Client: The target is a bacterial winged helix-turn-helix transcriptional regulator: MNTRSDNRQVVECADGCDVTLVDADAVRDAKAALPATACLKVMADIFSALADPTRLKILSALAERDLCVCDLAEVSGVSQSAVSHQLRLLRDRDLVVFSRDGRRAVYTLSDAHVATLLEQGREHAGERA

The starting nanobody, numbered sequentially rather than by an antibody scheme, is: QVQLQESGGGLVQAGGSLRLSCAASGYTTSIFTTGWYRQAPGKEREFVAAIHLGASTDYADSVKGRFTISRDNAKNTVYLQMNSLKPEDTAVYYCAAREFGSIEYGYWGQGTQVTVSS

Predicted complex (target, then binder):
Amino acid sequence: MNTRSDNRQVVECADGCDVTLVDADAVRDAKAALPATACLKVMADIFSALADPTRLKILSALAERDLCVCDLAEVSGVSQSAVSHQLRLLRDRDLVVFSRDGRRAVYTLSDAHVATLLEQGREHAGERA
Amino acid sequence: QVQLQESGGGLVQAGGSLRLSCAASGYTTSIFTTGWYRQAPGKEREFVAAIHLGASTDYADSVKGRFTISRDNAKNTVYLQMNSLKPEDTAVYYCAAREFGSIEYGYWGQGTQVTVSS
């Protein structure tokens, strides 16, 4: 949830922190730095796909190496059908791709940005766990 | 837009060692897997070893225990340490890389000759 106001007004803040006393230059600069609305929607879809422990297991395994559905089921501890469902969700958001290697469907991460996001999330989580 | 250059090949007696290097240039952050293949005269090119993004490795059965693949990220270089070399290891050794988003090796070096004399 991205909202400017909390459920109550800041009472002990200096006069410049009241909602009615905005810094026009700061607001203008912040607005100019916002991504386009379409970009924000795509970003939200990507982070929504990452907000699941099973999908994080799958993505983290693929950040180690390319793997088939059978391998991912063993790694994640869920059925092949469950893994296939999660992989479709990830594929629809362009987080993974697959290709045929003979009769096997082999999955890999779509680009380096996905690996970077996983690394940053893992490092941050490790600092707090 | 990834360029691969092998080095370190040569002539060595059976039982000897060589270390091959594969230096990558260009968009090296796009590389997911780097591997080594070899091709002897009159034979199909065959897999030797690979190192993946997370540093896990694969080896052909014929080289397990004798060859070690490793990576130096600071130098954008992958190494193949070849020990206990046999005449059967004689081949042109190729470095290959595949990028994120593909399982196929899209980039290949020119190859370096390794000759193991009995």
């Amino acid at each position: 949830m991205n909202t400017r106001s909390d459920n109550r007004q800041v009472v002990e803040c200096a006069d410049g922190c009241d909602v009615t006393l905005v810094d026009a230059d700061a607001v203008r600069d912040a607005k100019a730095a916002l991504p386009a609305t379409a970009c924000l929607k795509v970003m939200a879809d990507i982070f929504s796909a990452l907000a699941d422990p099973t999908r994080l297991k799958i993505l983290s395994a693929l950040a180690e190496r390319d793997l088939c559905v059978c391998d991912l089921a063993e790694v994640s501890g869920v059925s092949q059908s469950a893994v296939s469902h999660q992989l479709r969700l990830l594929r629809d958001r362009d987080l993974v791709v697959f290709s045929r290697d003979g009769r096997r469907a082999v999955y890999t991460l779509s680009d380096a940005h996905v690996a970077t996001l996983l690394e940053q999330g893992r490092e941050h989580a490790g600092e707090r766990a | 837009q990834v360029q691969l250059q092998e080095s370190g090949g040569g002539l060595v007696q059976a039982g000897g060692s060589l270390r091959l290097s594969c230096a990558a240039s260009g968009y090296t952050t796009s590389i997911f897997t780097t591997g080594w293949y070899r091709q002897a005269p009159g034979k199909e090119r065959e897999f030797v070893a690979a190192i993946h993004l997370g540093a896990s490795t694969d080896y052909a059965d014929s080289v397990k225990g004798r060859f070690t693949i490793s990576r130096d990220n600071a130098k954008n270089t992958v190494y193949l340490q070849m020990n206990s070399l046999k005449p059967e290891d004689t081949a042109v050794y190729y470095c290959a890389a595949r990028e994120f988003g593909s399982i196929e090796y899209g980039y290949w070096g020119q190859g370096t000759q390794v000759t193991v004399s009995s």

Consultant: All structures and binding outcomes here are computational estimates, and none has been measured.

Client: Would L53F/F100Y leave the nanobody binding any differently from the starting design, our baseline?

Consultant: Yes, far more weakly, by prediction. In the baseline, the binder's L53 in CDR2 rests on target A63, and its F100 in CDR3 lies against target L109, D111, A112 and A115. The candidate has no reliable placement, so its contacts are unknown. Extra bulk at 53 or a hydroxyl in a largely nonpolar patch could be responsible.

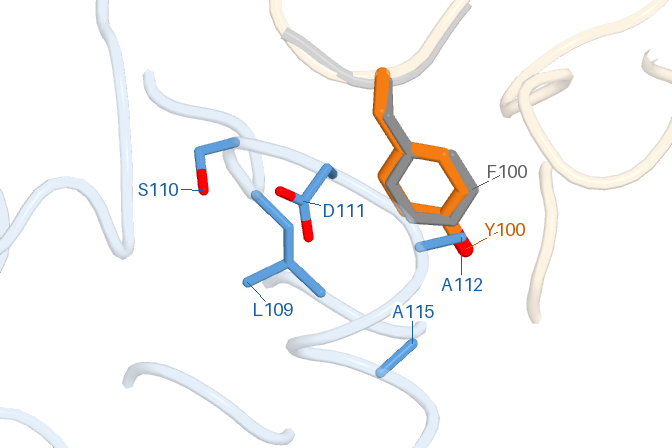
F100Y beside target L109, D111, A112 and A115, with the old side chain gray, the new one orange and target residues blue. Only one of the repeated predictions is pictured each time, with dashes for its possible hydrogen bonds; the discussion ignores those that don't recur across predictions.

Client: If the baseline acquires F32S/A55G, which direction would binding move?

Consultant: Downward, the predictions suggest. The binder's F32 in CDR1 leans on target R65, whereas serine makes no lasting contact. Binder position 55 only grazes target E64 either way. CDR3 also loses its hydrogen bonds to target T108 and S110 and the packing of F100 on target L109, so the pair seems to loosen the wider interface.

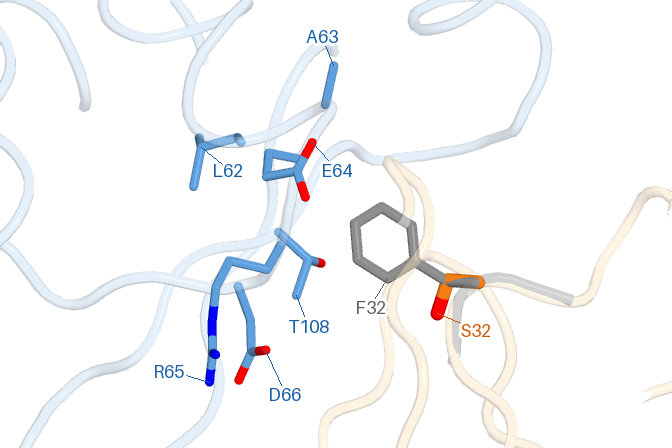
F32S near target A63, E64, R65 and D66.

Client: Does F32S/H52Y give better affinity than the baseline has?

Consultant: No, much poorer predicted affinity. The binder's F32 and H52 both lie against target R65, and this candidate removes one ring while enlarging the other. That may spoil the arginine's seat, but there is no dependable model of the complex to show it.

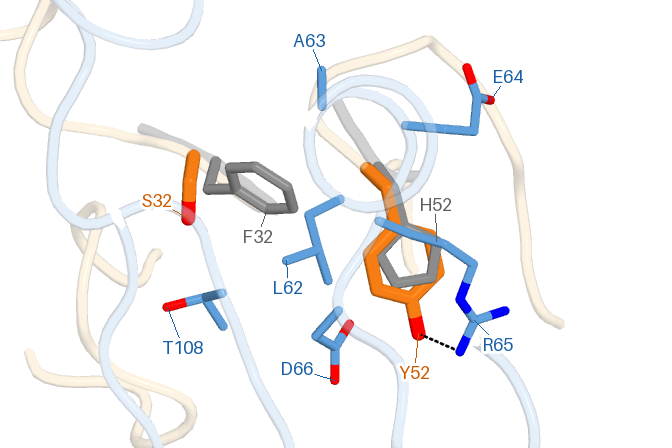
H52Y and F32S around target E64, R65 and D66.

Client: Does L53N/G101S bring about stronger binding?

Consultant: No, modelled binding weakens. The binder's N53 trades leucine's packing for a hydrogen bond to the backbone of target A63. In CDR3, G101 bonds backbone to backbone with target L109 and S110; serine keeps the first bond but merely presses against S110. The bond from binder R98 to target T108 also goes, and these losses may outweigh the gain.

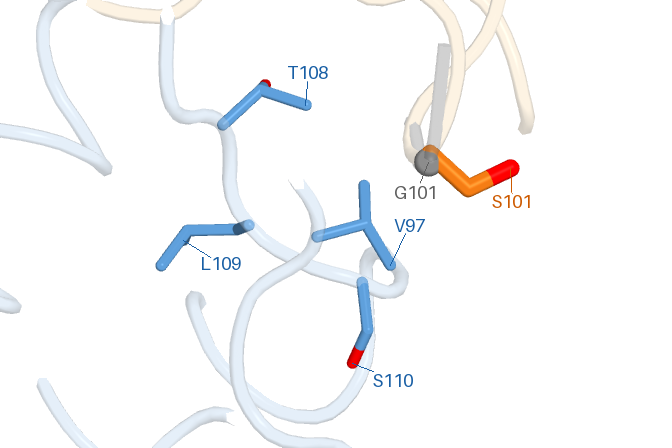
G101S beside target T108, L109 and S110.

Client: Consider D58S/F100I. Does it raise, lower or preserve binding?

Consultant: It lowers predicted binding sharply. The binder's D58 forms a salt bridge with target R65, which neutral serine cannot do, and isoleucine lacks the flat face that F100 offers the patch around target A112. Either loss could matter, and the candidate's position on the target is uncertain.

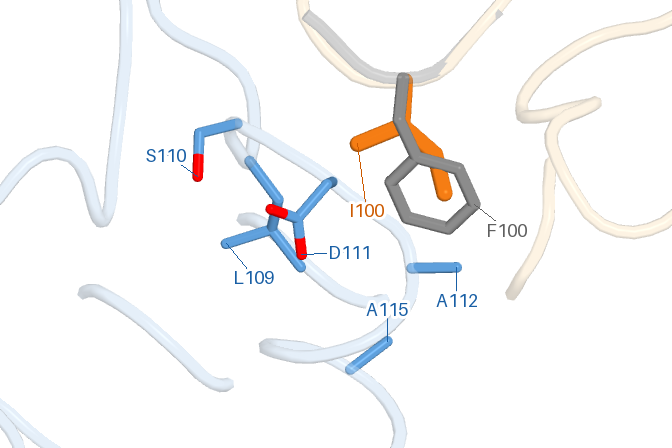
F100I, overlaid on the baseline's pose, with target L109, D111, A112 and A115.

Client: Would L53I/G101D make the nanobody bind any differently?

Consultant: Yes, it is expected to bind far more weakly, and no trustworthy arrangement emerges. Isoleucine changes the branching next to target A63. Aspartate adds bulk and charge where the binder's backbone meets target L109 and S110, plausibly obstructing an approach that glycine allows.

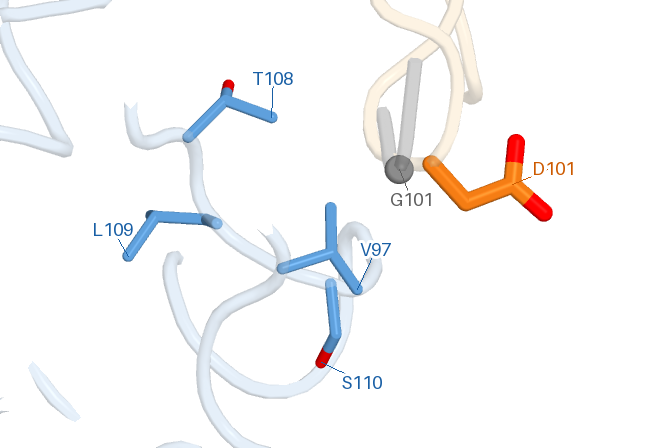
G101D, overlaid on the baseline's pose, with target T108, L109 and S110.

Client: Suppose the baseline gains R98K/I103F. Which way does binding go?

Consultant: Upward, in the predictions, and this candidate becomes the baseline. The binder's I103 in CDR3 touches only target S99, whereas F103 spreads across the strand residues V97, F98, S99, V106, Y107 and T108. Meanwhile, binder K98 only skims target D66, giving up arginine's salt bridge there and its hydrogen bond to T108. The broad aromatic contact probably outweighs that loss, although the substitutions come together.

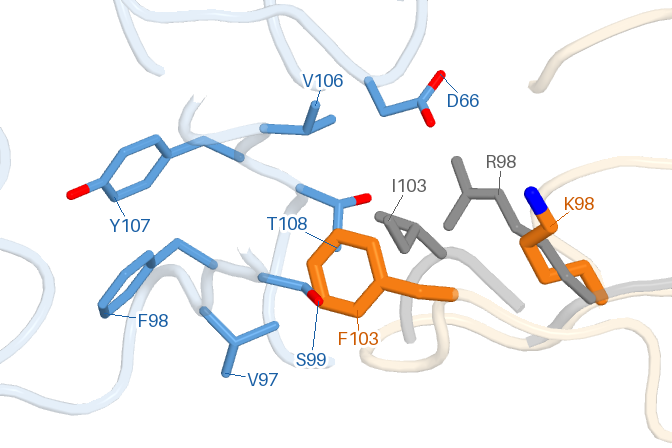
I103F and R98K with target D66, V97, F98, S99, V106, Y107 and T108.

Client: Does F32W/S56G improve on the new baseline's affinity?

Consultant: No, computed affinity is much poorer. The binder's S56 in CDR2 holds target E64 through packing and both backbone and side-chain hydrogen bonds, and glycine removes its hydroxyl. Tryptophan may be too large for the place F32 occupies beside target R65. Both are guesses, since the candidate cannot be placed with confidence.

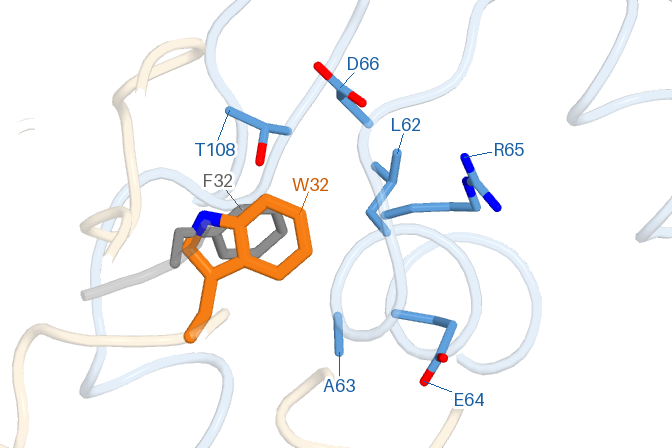
F32W near target A63, E64, R65 and D66.

Client: Does stronger binding result from L53N/K98R?

Consultant: Yes, stronger binding is predicted, and both substitutions enter the baseline. Restoring binder R98 recovers the salt bridge with target D66. Binder N53 again swaps packing for a hydrogen bond to the backbone of target A63, and binder F32 now reaches A63 too. Either substitution may contribute, and the result hints that G101S is the liability in L53N/G101S.

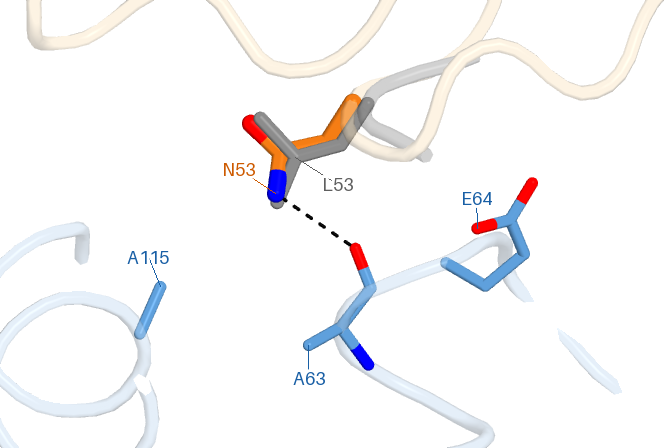
L53N beside target A63, E64 and A115.

Client: Take F32V/D58S. Is binding raised, lowered or preserved?

Consultant: Greatly lowered, according to the predictions. Binder V32 only brushes target A63, E64 and R65, and binder S58 offers R65 a hydrogen bond in place of the salt bridge. CDR2 rearranges its bonds, with H52 gaining one to target R65 and N53 replacing G54 as the backbone partner of target E64. Binder G101 loses its bond to target S110. The new bonds apparently cannot make up for the ring and the charge.

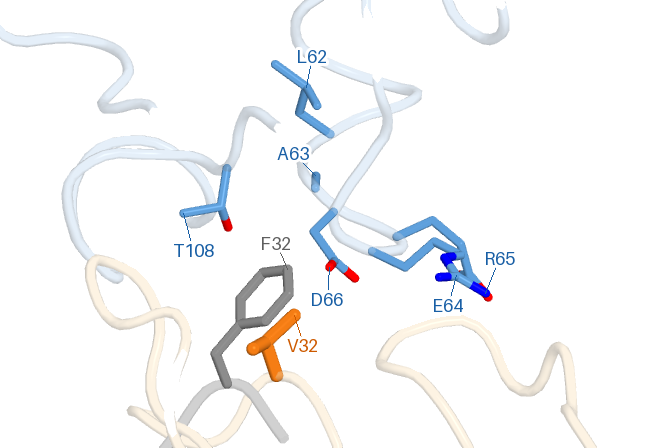
F32V near target A63, E64 and R65.

Client: Would F32H/F100L change how the nanobody binds?

Consultant: Yes, modelled binding is far weaker. Histidine puts a smaller, polar ring beside target A63 and R65, and leucine removes the ring beside target L109 and A112. Packing may suffer at both places, but the complex is too uncertain to read new contacts from.

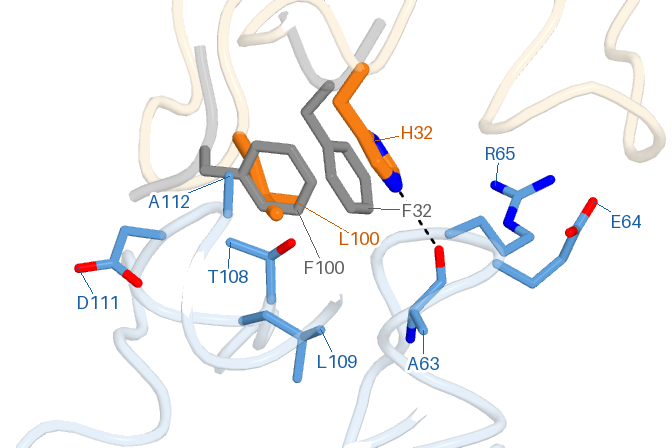
F100L and F32H with target A63, R65, L109, D111 and A112.

Client: With F100M/F103M added to the baseline, where would binding move?

Consultant: Steeply downward, by prediction. Binder M100 keeps target D111, A112 and A115 but loses L109. Binder M103 keeps target S99, V106 and T108 but loses V97, F98 and Y107. Methionine is hydrophobic too, so these surfaces seem to reward the breadth and rigidity of a ring.

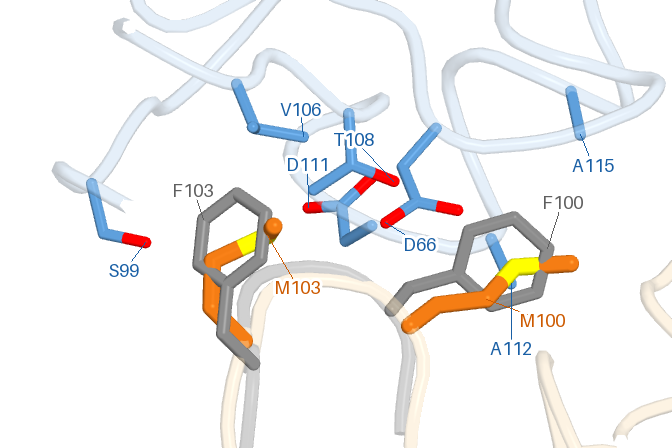
F103M and F100M with target S99, V106, T108, D111, A112 and A115.

Client: Does D58E/F100N give the nanobody better affinity?

Consultant: No, expected affinity is far poorer, with no convincing placement on the target. Glutamate keeps the charge facing target R65, but its extra length may misalign the salt bridge. Asparagine is small and polar, probably a poor substitute for phenylalanine against target L109, A112 and A115.

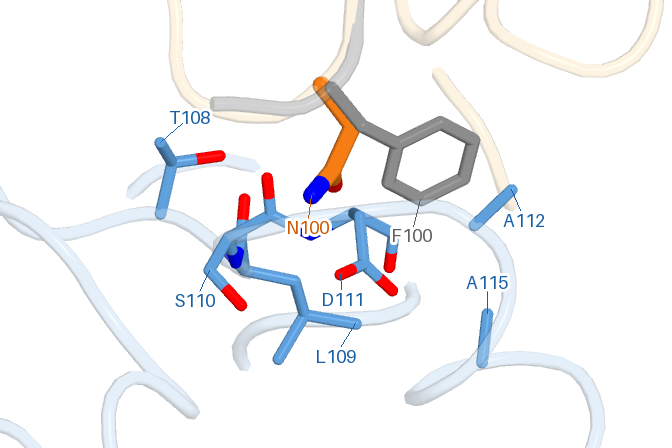
F100N, overlaid on the baseline's pose, with target L109, D111, A112 and A115.

Client: Does F32M/T57V strengthen binding?

Consultant: No, predicted binding weakens. Binder M32 still lies against target R65 but no longer against A63. Binder T57 has only a glancing contact with R65, and valine has no steady one. The side chain of neighbouring S56 also loses its hydrogen bond to target E64, so the cost may come through either binder loop.

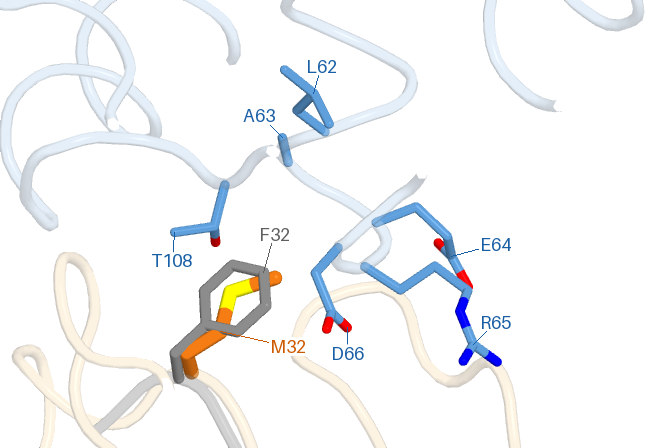
F32M near target A63, E64 and R65.

Client: Consider G54S/G101L. Does binding rise, fall or hold?

Consultant: It falls a long way in the predictions. Both binder glycines bond to the target's backbone, G54 at E64 and G101 at L109 and S110. Side chains could crowd these close approaches or disfavor the loop shapes they need, though no reliable structure of the candidate is available to say.

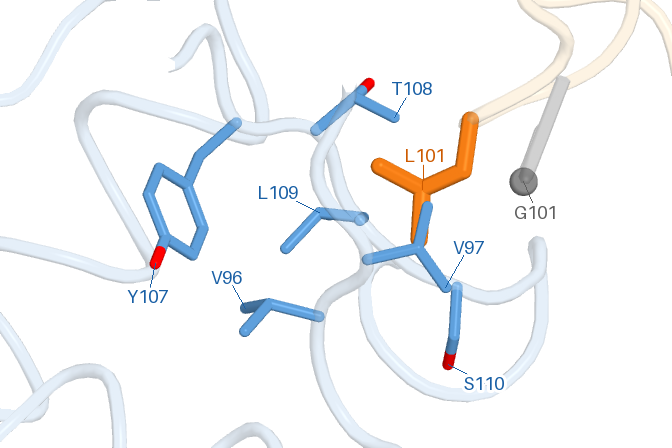
G101L, overlaid on the baseline's pose, with target V97, T108, L109 and S110.

Client: Would S56G/F100L leave binding any different from the baseline's?

Consultant: Yes, it is computed to be much weaker. Binder G56 loses serine's whole hold on target E64 and just grazes R65. Binder L100 reaches target L109 and D111 but misses the helix residues A112 and A115, and G101 loses its bond to target S110. A new backbone bond from binder N53 to target E64 does not appear to compensate.

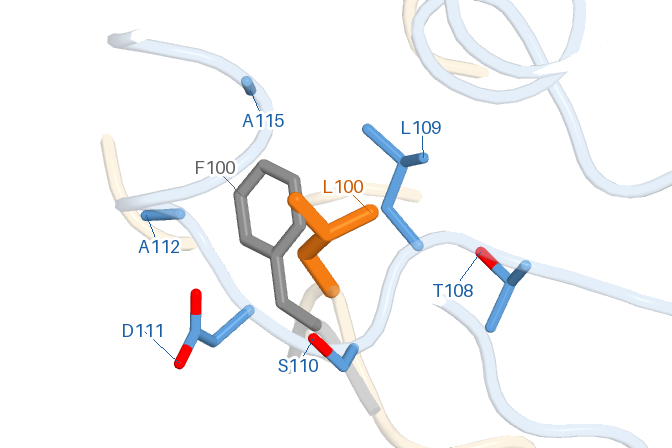
F100L beside target L109, D111, A112 and A115.

Client: If the baseline takes on N53L/F100W, which way would binding move?

Consultant: Far downward, the predictions indicate. Binder L53 gives up the hydrogen bond to target A63 and hardly touches it. Binder S56 loses its side-chain bond to target E64 while gaining contact with R65. W100 meets the same target residues as F100, so the contacts do not reveal whether the larger ring adds to the damage.

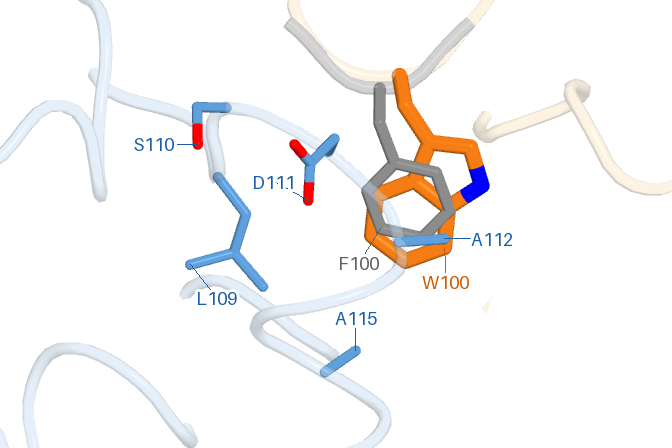
F100W beside target L109, D111, A112 and A115.

Client: Which design comes out best overall?

Consultant: The starting nanobody with L53N/I103F, position 98 having returned to arginine. It is predicted to bind far better than the start, with moderate confidence in the modelled interface. Its sequence is: QVQLQESGGGLVQAGGSLRLSCAASGYTTSIFTTGWYRQAPGKEREFVAAIHNGASTDYADSVKGRFTISRDNAKNTVYLQMNSLKPEDTAVYYCAAREFGSFEYGYWGQGTQVTVSS

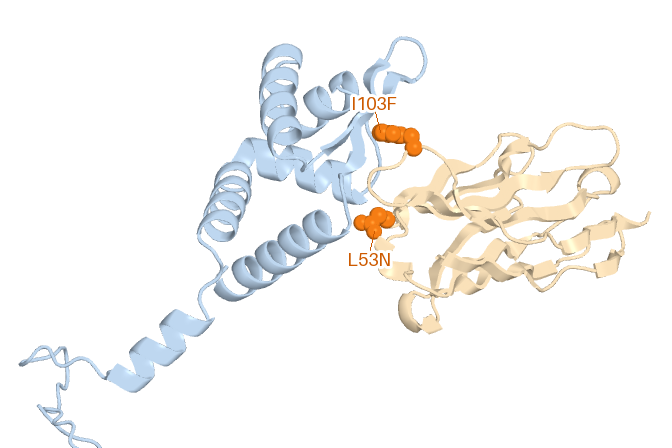
The final complex, with the target pale blue, the binder pale orange and the side chains from L53N/I103F as orange spheres.

Client: What does this target want from a binder?

Consultant: The predictions favor two phenylalanines in CDR3: F103 across the target's strands, and F100 against target L109, D111, A112 and A115. Between them, G101 pairs with the target's backbone. Along target A63 to D66, they favor the binder's F32 and H52 rings against R65, hydrogen bonds from N53 to A63 and from G54 and S56 to E64, and complementary charges, with binder D58 facing R65 and binder R98 facing D66.

They argue against adding side chains at binder glycines 54 and 101, removing the S56 hydroxyl, altering D58, or replacing the phenylalanines, even with other aromatics at 32 and 100. Because every candidate carries two substitutions, these preferences are inferences, best supported at F32, F100 and G101, where varied replacements all accompany weaker predicted binding.